# An Antibody on a Helical, Arginine-Lined Surface: A Study in Single Side Chains

The target is an HTH tetR-type domain-containing protein from Pseudomonadota. Proteins of this family typically act as transcription regulators that grip DNA through a helix-turn-helix near the N-terminus.

Target: MPKRSYVSSVRASAAAETRERIIAAGARLLRKDASIANFSLDVVAKAAGVTRLTVYNQFGSRRGLLEAVFDDIARQGGLFELADVMALPDPRAALDRVVAIFCTFWAHDPAIGGLNQAIATDPEFGNALVARNERRRELVTGLVTRITESRAAKRAMQDAVDLIFVLTSYPTFAALSPQRSTEEVCRLLQTACHAAVDASMPDARAERKK

The surface covered by the antibody is built mostly from helices. At its center lies a greasy patch, with the target's Leu79, Phe80, Leu82 and Phe102 close together and Leu139 beside them. Around it runs a polar rim rich in arginine (Arg132, Arg135, Arg136, Arg146), with acidic Asp84 nearby.

Starting design, heavy and light variable domains: VH: QVQLVQSGAEVKKPGSSVKVSCKASGYTFTEYAIHWVRQAPGQGLEWIGYIYPKNGFTEYNQKFKDKATITADESTNTAYMELSSLRSEDTAVYYCARQDSGLKYWGQGTLVTVSS VL: DIQMTQSPSTLSASVGDRVTITCSASSSLWFVHWYQQKPGKAPKLLIYTTSRLQSGVPARFSGSGSGTEFTLTISSLQPDDFATYYCHQSLGGKSTFGQGTKVEVK

Predicted structure:
Amino acid sequence: MPKRSYVSSVRASAAAETRERIIAAGARLLRKDASIANFSLDVVAKAAGVTRLTVYNQFGSRRGLLEAVFDDIARQGGLFELADVMALPDPRAALDRVVAIFCTFWAHDPAIGGLNQAIATDPEFGNALVARNERRRELVTGLVTRITESRAAKRAMQDAVDLIFVLTSYPTFAALSPQRSTEEVCRLLQTACHAAVDASMPDARAERKK
Amino acid sequence: QVQLVQSGAEVKKPGSSVKVSCKASGYTFTEYAIHWVRQAPGQGLEWIGYIYPKNGFTEYNQKFKDKATITADESTNTAYMELSSLRSEDTAVYYCARQDSGLKYWGQGTLVTVSS
Amino acid sequence: DIQMTQSPSTLSASVGDRVTITCSASSSLWFVHWYQQKPGKAPKLLIYTTSRLQSGVPARFSGSGSGTEFTLTISSLQPDDFATYYCHQSLGGKSTFGQGTKVEVK
């Protein structure tokens, strides 16, 4: 008979494999229908070949499942490249990289549109996505602080960060995408983000005085 | 061949200060951030802050903003961390580390002991 | 600030055991890094960006996870693997380490 620790390890591995199958099924449903109206524990369970109870035990709720699907899409969407961005010695090059990484991320999976719509129909999931977007705001704040060398006034800093946060969001990407390639959208956003930072710089503020 | 070599152990009295050095070699010093991390006896790792040597930009853990000052000297490829107003709780091993995707290259550590 | 909580804090295991260490973040993260530290030595980067092995790290080490839950797995524990393990995040430039997990002889 296997030892207790070996049996626990085998059960942990099987549970992890089951969790991954359920997440993949959820993502596939969002890509296919582009609608969260048909997204339920029952529908995902059927698609994954498991029971509703199994999905419930793994995720707790429809919200928990949607969050897990979003987090897995985020992991697969190239966001690991952000690990190198803060290491770049030129913070303006780093900002260009952030814009490119998020444009590629927003373009890489059609399920993102469905998840973005879930904000309107599930307030708790909407709140969880807002909290997750604050990670991007923190990154943007760090880059603006580096570019301005901590010399921007507090209000000018907030305005630049808020503008870049909006410019790098999914709704902005989606609104600019008709009749444009991802590369064209990225170049527009890079230009706009640098303009937002430049408006916060001490020299720009001094020029506005006279 | 990337190496980070730190200054030797220090024994200090409460209320004094200490400056720990971290000399880098085997790469272009200005191209990578240097982090400082401490480890009190029997405790875990605690991030202090980092510096970009090219322009001197720093970020600190809020806990250490009034305790630590991180600087760099491009002419000697050396990063420094100064700890002020030393207390017995500041007794720890202090590490420098170069940031790649994670903290890939670490100095050997510098023990700072604060005692009467 | 993001809190990183490792589980368990201490783990007693035998050579050959499969060891799993978890790291829970207070907010969703894009990735974490894992370090191994032996007494009197500097930490050593094992895994970066959740699942990528650093050069020279044995294949028995693996990492996985997303969102708020990440794991480090040692498929068959070796004598050289008794050490303390830390997870680490650096989102937005500021870093946080987990409190550490000590893997010790049973």

Residues are numbered sequentially along each chain. In the starting model, light Trp30 and Phe31 cover the greasy patch, while heavy Tyr52 and Phe57 lie against the rim near the target's Arg146. Every structure here is modelled, and whether an edit strengthens or weakens binding is a computational prediction that no experiment has checked.

## Trial 1: light S27R

Light Ser27 sits in CDR-L1, at the edge of the interface, with only a loose approach to the target's Arg135. The edit replaces this small polar residue with a long, positively charged one.

The variant ranks higher than the starting design and becomes the working design. Arg27 now forms a salt bridge with the target's Glu138, while light Arg18, in the framework, gives up its packing against the target's Ser9. The likely benefit is the pairing of opposite charges.

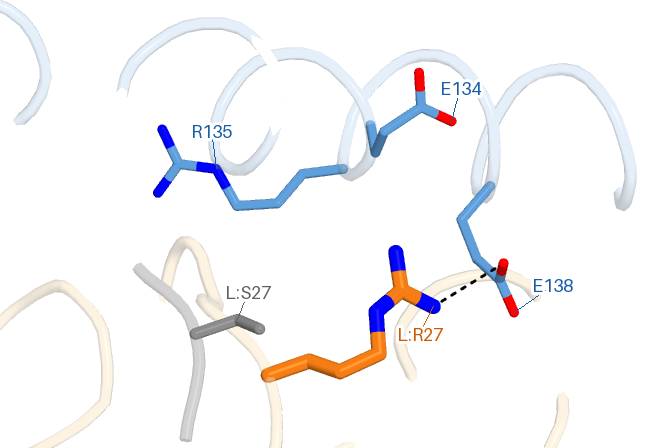
Light S27R, with the old side chain in gray, the new one in orange and the target's Glu134, Arg135 and Glu138 in blue. In every panel, a dashed line is a polar contact in that particular model; the text counts only contacts that most of the models share.

## Trial 2: light W30Y

Light Trp30, also in CDR-L1, lies over the middle of the site. It packs on the target's Leu79, Leu82, Phe102, Arg135, Arg136 and Leu139. The edit keeps an aromatic ring but makes it smaller and adds a hydroxyl.

This edit is computed to be favorable, and Tyr30 is carried forward. The tyrosine still packs on Leu79, Leu82, Phe102 and Arg135, loses the contact with Leu139, and gains a hydrogen bond to the backbone of Arg136. A plausible reading is that the polar contact more than repays the lost packing.

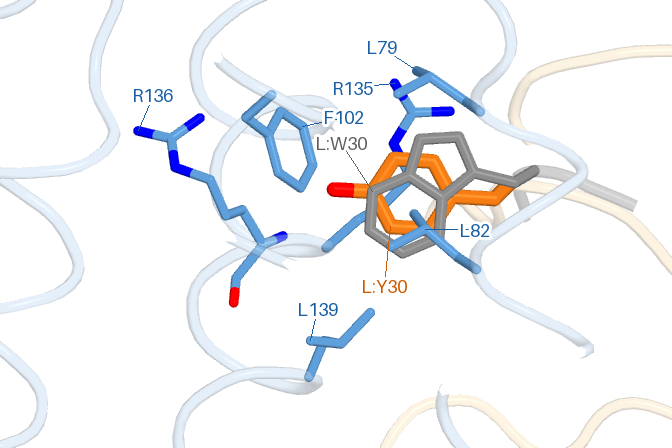
Light W30Y beside the target's Leu79, Leu82, Phe102, Arg135, Arg136 and Leu139.

## Trial 3: light G92D

Light Gly92 belongs to CDR-L3 and comes loosely near the target's Met86, Glu138, Leu139 and Gly142. The edit gives this bare position a short acidic side chain.

G92D is expected to be a weaker binder, so the working design keeps Gly92. The new aspartate makes no firm contact and stays only loosely near Glu138. Two negative charges in the same neighborhood probably disfavor each other.

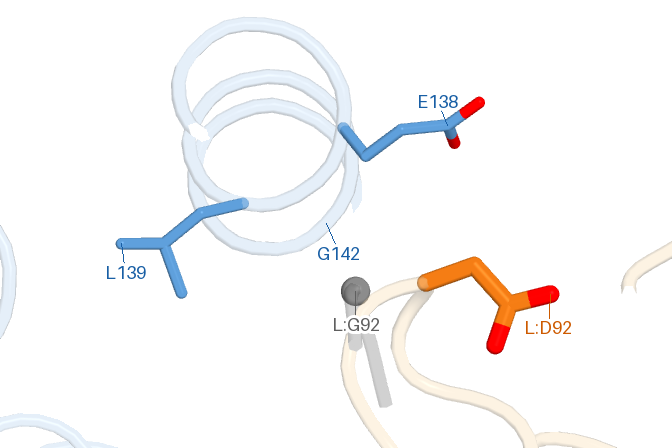
Light G92D near the target's Glu138, Leu139 and Gly142.

## Trial 4: heavy D100L

Heavy Asp100, in CDR-H3, hovers by the target's Ala83 and Ala87 without packing firmly on either. Leucine removes the negative charge and offers a greasy side chain to two small greasy neighbors.

The change is predicted to be tolerated, with no real shift in rank, and Asp100 stays. Leu100 remains near the same two alanines, just as loosely. With so little contact before or after, the side chain probably has little to contribute here.

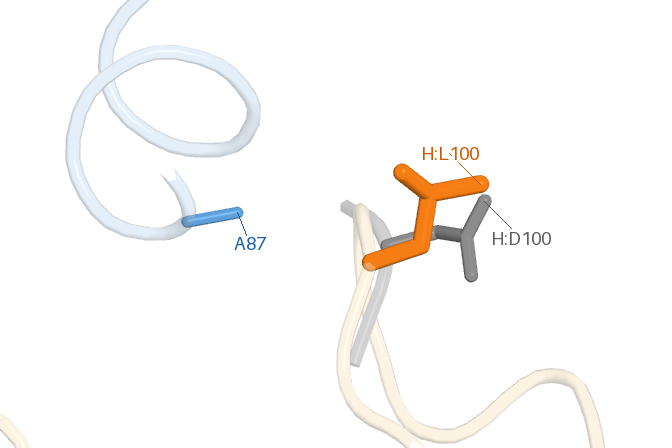
Heavy D100L facing the target's Ala87.

## Trial 5: light R27S

This edit returns to the residue of the starting design, now with Tyr30 as its neighbor. Light Arg27 holds the salt bridge with the target's Glu138, and serine cannot replace it.

The two versions rank about level, and the working design retains Arg27. Ser27 has no steady contact with the target. The salt bridge therefore seems to be worth little in this setting, although adding it ranked higher when Trp30 was present. The contacts do not explain the difference.

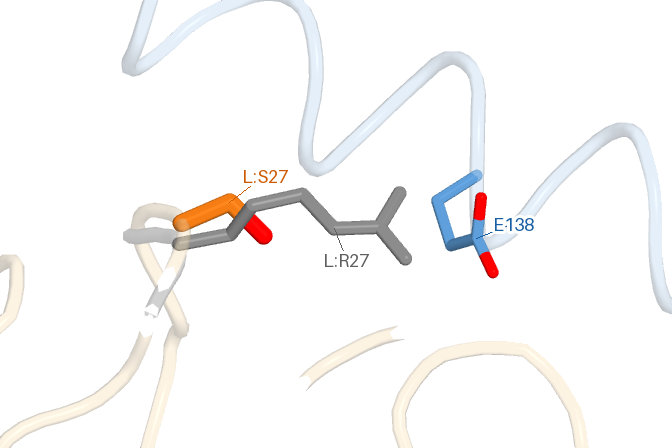
Light R27S and the target's Glu138.

## Trial 6: heavy F57W

Heavy Phe57, in CDR-H2, packs on the target's Thr145, Arg146 and Glu149, where a helix gives way to a loop. Tryptophan is a larger aromatic residue.

No meaningful change is predicted, and Phe57 remains in place. Trp57 packs on the same three residues, so its extra size appears to find nothing new to cover.

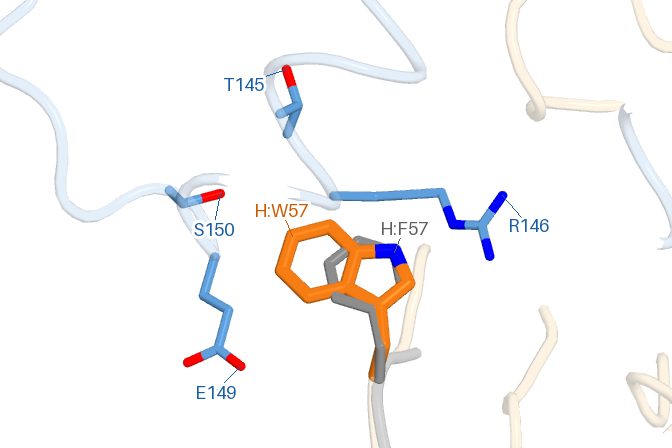
Heavy F57W against the target's Thr145, Arg146, Glu149 and Ser150.

## Trial 7: heavy E31D

Heavy Glu31, in CDR-H1, lies at the fringe, loosely near the target's Ala87 and Pro89. Aspartate carries the same charge on a shorter side chain.

The edit is computed to be neutral, and Glu31 stays. Asp31 keeps the same distant neighbors. Since the charge is unchanged and neither residue makes a firm contact, a flat result is unsurprising.

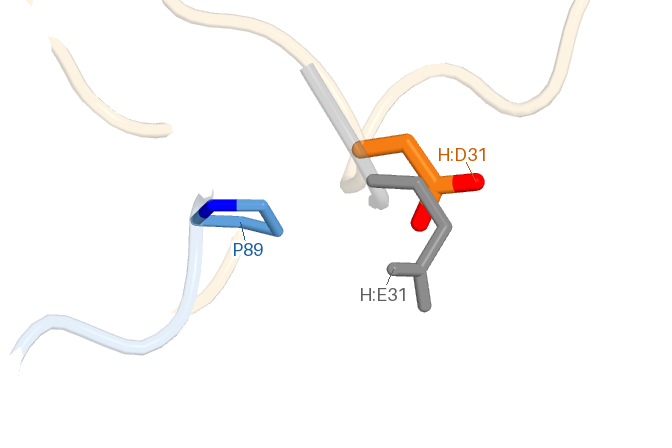
Heavy E31D near the target's Pro89.

## Trial 8: light G93E

Light Gly93, next to Gly92 in CDR-L3, passes close to the target's Met86 without packing on it. Glutamate brings both bulk and negative charge to a position that had no side chain.

G93E is predicted to be badly damaging: it ranks far lower, and the working design keeps its glycine. The model does not settle on a trustworthy placement for this variant, so there are no new contacts to interpret. Added bulk is one possible cause and added charge another.

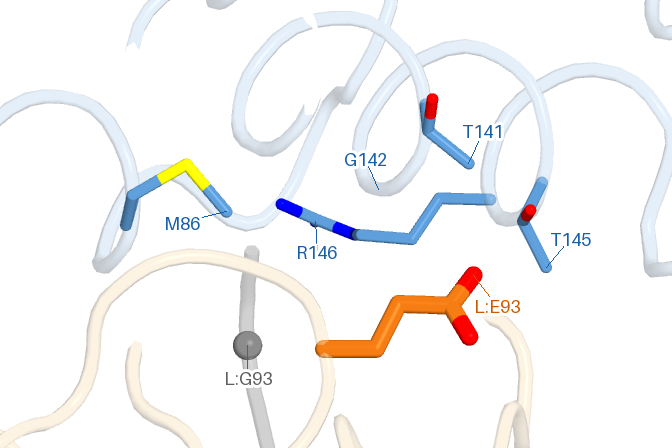
Light G93E laid onto the earlier design's pose, with the target's Met86, Thr141, Gly142, Thr145 and Arg146.

## Trial 9: light G93Y

The same glycine is edited again, this time to a large aromatic residue without a charge. The starting point is unchanged: a loose approach to the target's Met86.

This variant, too, ranks far lower and is set aside. Tyr93 finds no steady contact, and the whole antibody shifts on the target. Heavy Tyr52 loses its hydrogen bond to Arg146, heavy Phe57 its packing on Glu149, and light Ser28 its packing on Arg135. As glutamate and tyrosine both fail here, limited room for a side chain is the simplest inference.

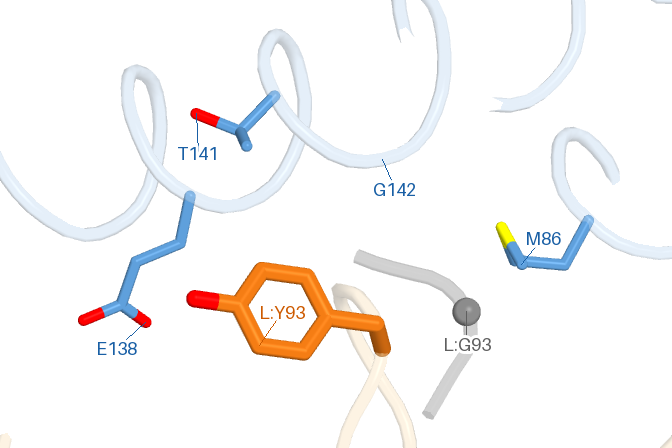
Light G93Y with the target's Met86, Glu138, Thr141 and Gly142.

## Trial 10: heavy Y52R with heavy D100K

Two edits are made together. Heavy Tyr52, in CDR-H2, hydrogen-bonds to the backbone of the target's Met86 and to Arg146, and packs on Pro89 and Arg146. Heavy Asp100 is still only loosely near Ala83 and Ala87. Both positions become positively charged.

The pair is predicted to be advantageous, and both edits enter the working design. Arg52 hydrogen-bonds to the backbone of Met86, Ala87 and Leu88, though it also sits close to the like charge of Arg146. Lys100 comes loosely near Asp84, and heavy Gln99 now packs on Ala87. The added backbone hydrogen bonds may outweigh the charge clash, but the trial cannot divide the credit between the edits.

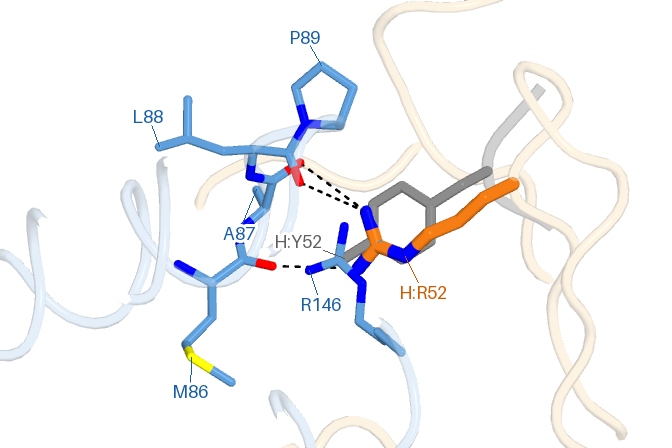
Heavy Y52R beside the target's Met86, Ala87, Leu88, Pro89 and Arg146.

## Trial 11: light F31E

Light Phe31, in CDR-L1, packs on the target's Phe80, Leu82 and Ala83, on one side of the greasy patch. Glutamate puts a negative charge there instead of an aromatic ring.

The edit is expected to hurt, and Phe31 is kept. Glu31 packs on Ala83 alone, losing Phe80 and Leu82. A charged group is a poor match for greasy neighbors, which probably accounts for the lower rank.

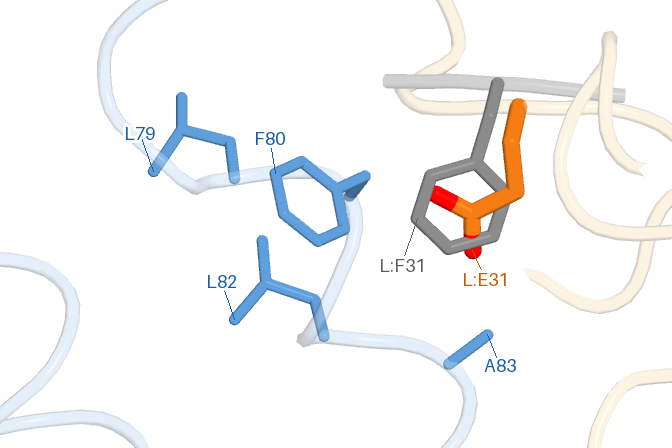
Light F31E at the target's Leu79, Phe80, Leu82 and Ala83.

## Trial 12: heavy R52Y with light Y30W

Both edits restore residues of the starting design, while heavy Lys100 and light Arg27 remain. Heavy Arg52 holds the backbone of the target's Met86, Ala87 and Leu88; light Tyr30 packs on the greasy patch and hydrogen-bonds to the backbone of Arg136.

The double variant is expected to be a much weaker binder, so Arg52 and Tyr30 stay. Tyr52 recovers its hydrogen bond to Arg146 but keeps only Met86 among the backbone partners. Trp30 regains packing on Leu139 and loses the hydrogen bond to the backbone of Arg136. Elsewhere, the backbone of heavy Ser101 bonds to Asp84, and light Ser28 bonds to Arg135. Lost backbone hydrogen bonds may contribute, but the contacts gained make so large a drop hard to explain, and neither edit can be blamed alone.

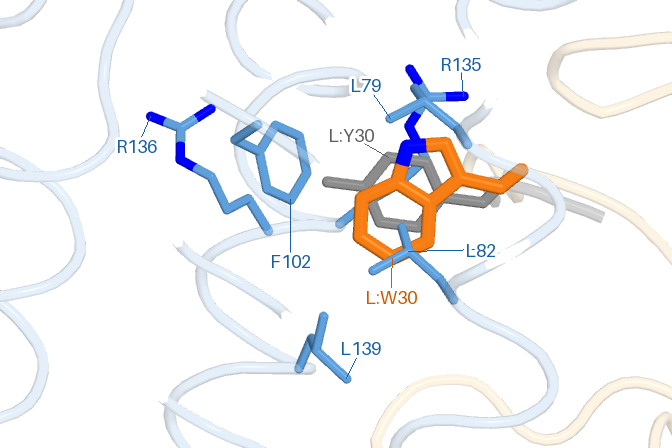
Light Y30W, one of the two edits, with the target's Leu79, Leu82, Phe102, Arg135, Arg136 and Leu139.

## Trial 13: heavy T30V

Heavy Thr30, in CDR-H1, is at the outer edge, with the target's Pro89 as its only loose neighbor. Valine is similar in size but lacks the hydroxyl.

The two designs are predicted to be practically equal, and Thr30 remains. Val30 is just as loosely placed near Pro89. The hydroxyl had no target partner to lose, which fits the result.

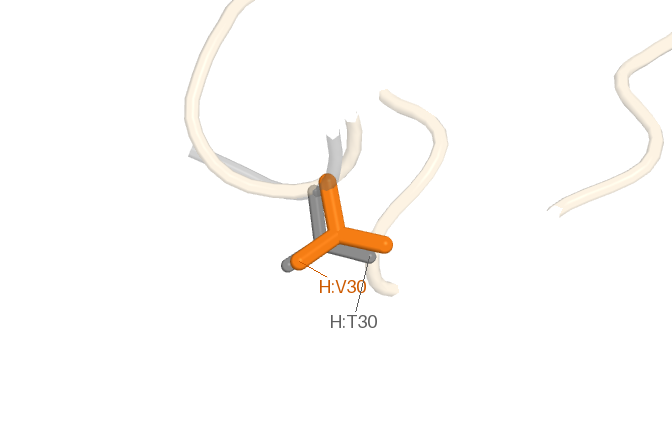
Heavy T30V, at a position with no target residue close enough to be drawn.

## Trial 14: heavy Y50W with heavy F57L

Two CDR-H2 residues change together. Heavy Tyr50 is only loosely near the target's Arg146, whereas heavy Phe57 packs on Thr145, Arg146 and Glu149. One aromatic residue grows and the other gives way to a smaller, non-aromatic one.

The combination is computed to be highly unfavorable, and neither edit is carried forward. Trp50 now packs on Arg146, but Leu57 keeps only Arg146 of its three partners. Heavy Arg52 moves its packing from Arg146 to Ala87 and Pro89, heavy Asn55 bonds to the backbone of Pro89, and light Ser28 no longer packs on Arg132. The smaller residue at 57 may cost contact, but the two effects cannot be separated.

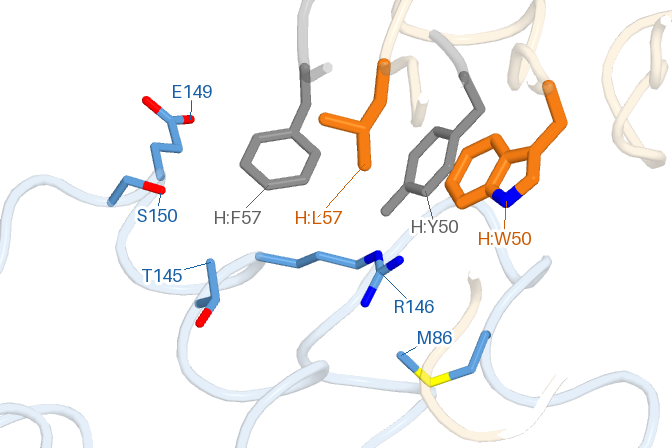
Heavy Y50W and F57L with the target's Met86, Thr145, Arg146, Glu149 and Ser150.

## Trial 15: heavy N55D

Heavy Asn55, in CDR-H2, hydrogen-bonds to the target's Glu149. Aspartate is nearly the same size but negatively charged.

N55D ranks lower, leaving Asn55 in the working design. Asp55 loses the bond to Glu149 and lies loosely near Pro89. Heavy Arg52 and Lys54 pick up contacts with Pro89, but Arg52 gives up the backbone of Met86, and Phe57 its packing on Glu149. Repulsion between two acids is the likely cause.

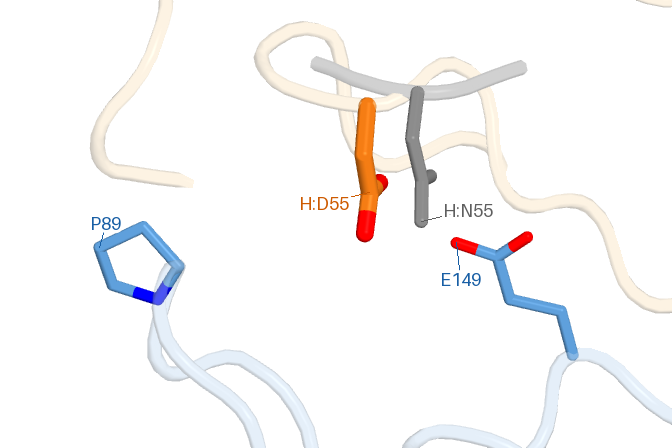
Heavy N55D near the target's Pro89 and Glu149.

## The design that leads

The best design overall is the one formed in trial 10. It differs from the start by light S27R and W30Y and heavy Y52R and D100K, and it is predicted to be a far stronger binder than the starting antibody.

Best design, heavy and light variable domains: VH: QVQLVQSGAEVKKPGSSVKVSCKASGYTFTEYAIHWVRQAPGQGLEWIGYIRPKNGFTEYNQKFKDKATITADESTNTAYMELSSLRSEDTAVYYCARQKSGLKYWGQGTLVTVSS VL: DIQMTQSPSTLSASVGDRVTITCSASRSLYFVHWYQQKPGKAPKLLIYTTSRLQSGVPARFSGSGSGTEFTLTISSLQPDDFATYYCHQSLGGKSTFGQGTKVEVK

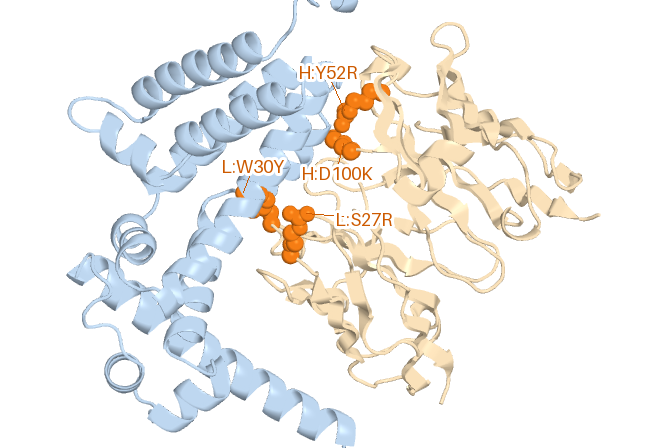
The whole final complex, with the target in pale blue, the binder in pale orange and the side chains that differ from the start as orange spheres.

## What this target wants from a binder

The predictions favor an aromatic center on the light chain. Position 31 wants a greasy ring against the target's Phe80 and Leu82, not an acid. At position 30, tyrosine outranks tryptophan in the one direct comparison, combining packing on the greasy patch with a hydrogen bond to the backbone of Arg136.

On the heavy chain, arginine at 52 is favored for reaching the backbone of Met86, Ala87 and Leu88, though it was only ever tested alongside another edit. Lysine at 100 shares that uncertainty; leucine there changed nothing. Position 55 suits a neutral polar side chain that can bond to Glu149. Position 57 accepts phenylalanine or tryptophan, while leucine is doubtful, having been tried only with a second edit.

Light position 93 should remain glycine, since both larger residues were strongly disfavored. Acids are best kept away from the target's own acids, as light 92 near Glu138 and heavy 55 near Glu149 both suggest. Arginine at light 27 can pair with Glu138, but its value seems to depend on its surroundings. Heavy positions 30 and 31, at the fringe, tolerated the conservative edits tried and offer little sign of leverage.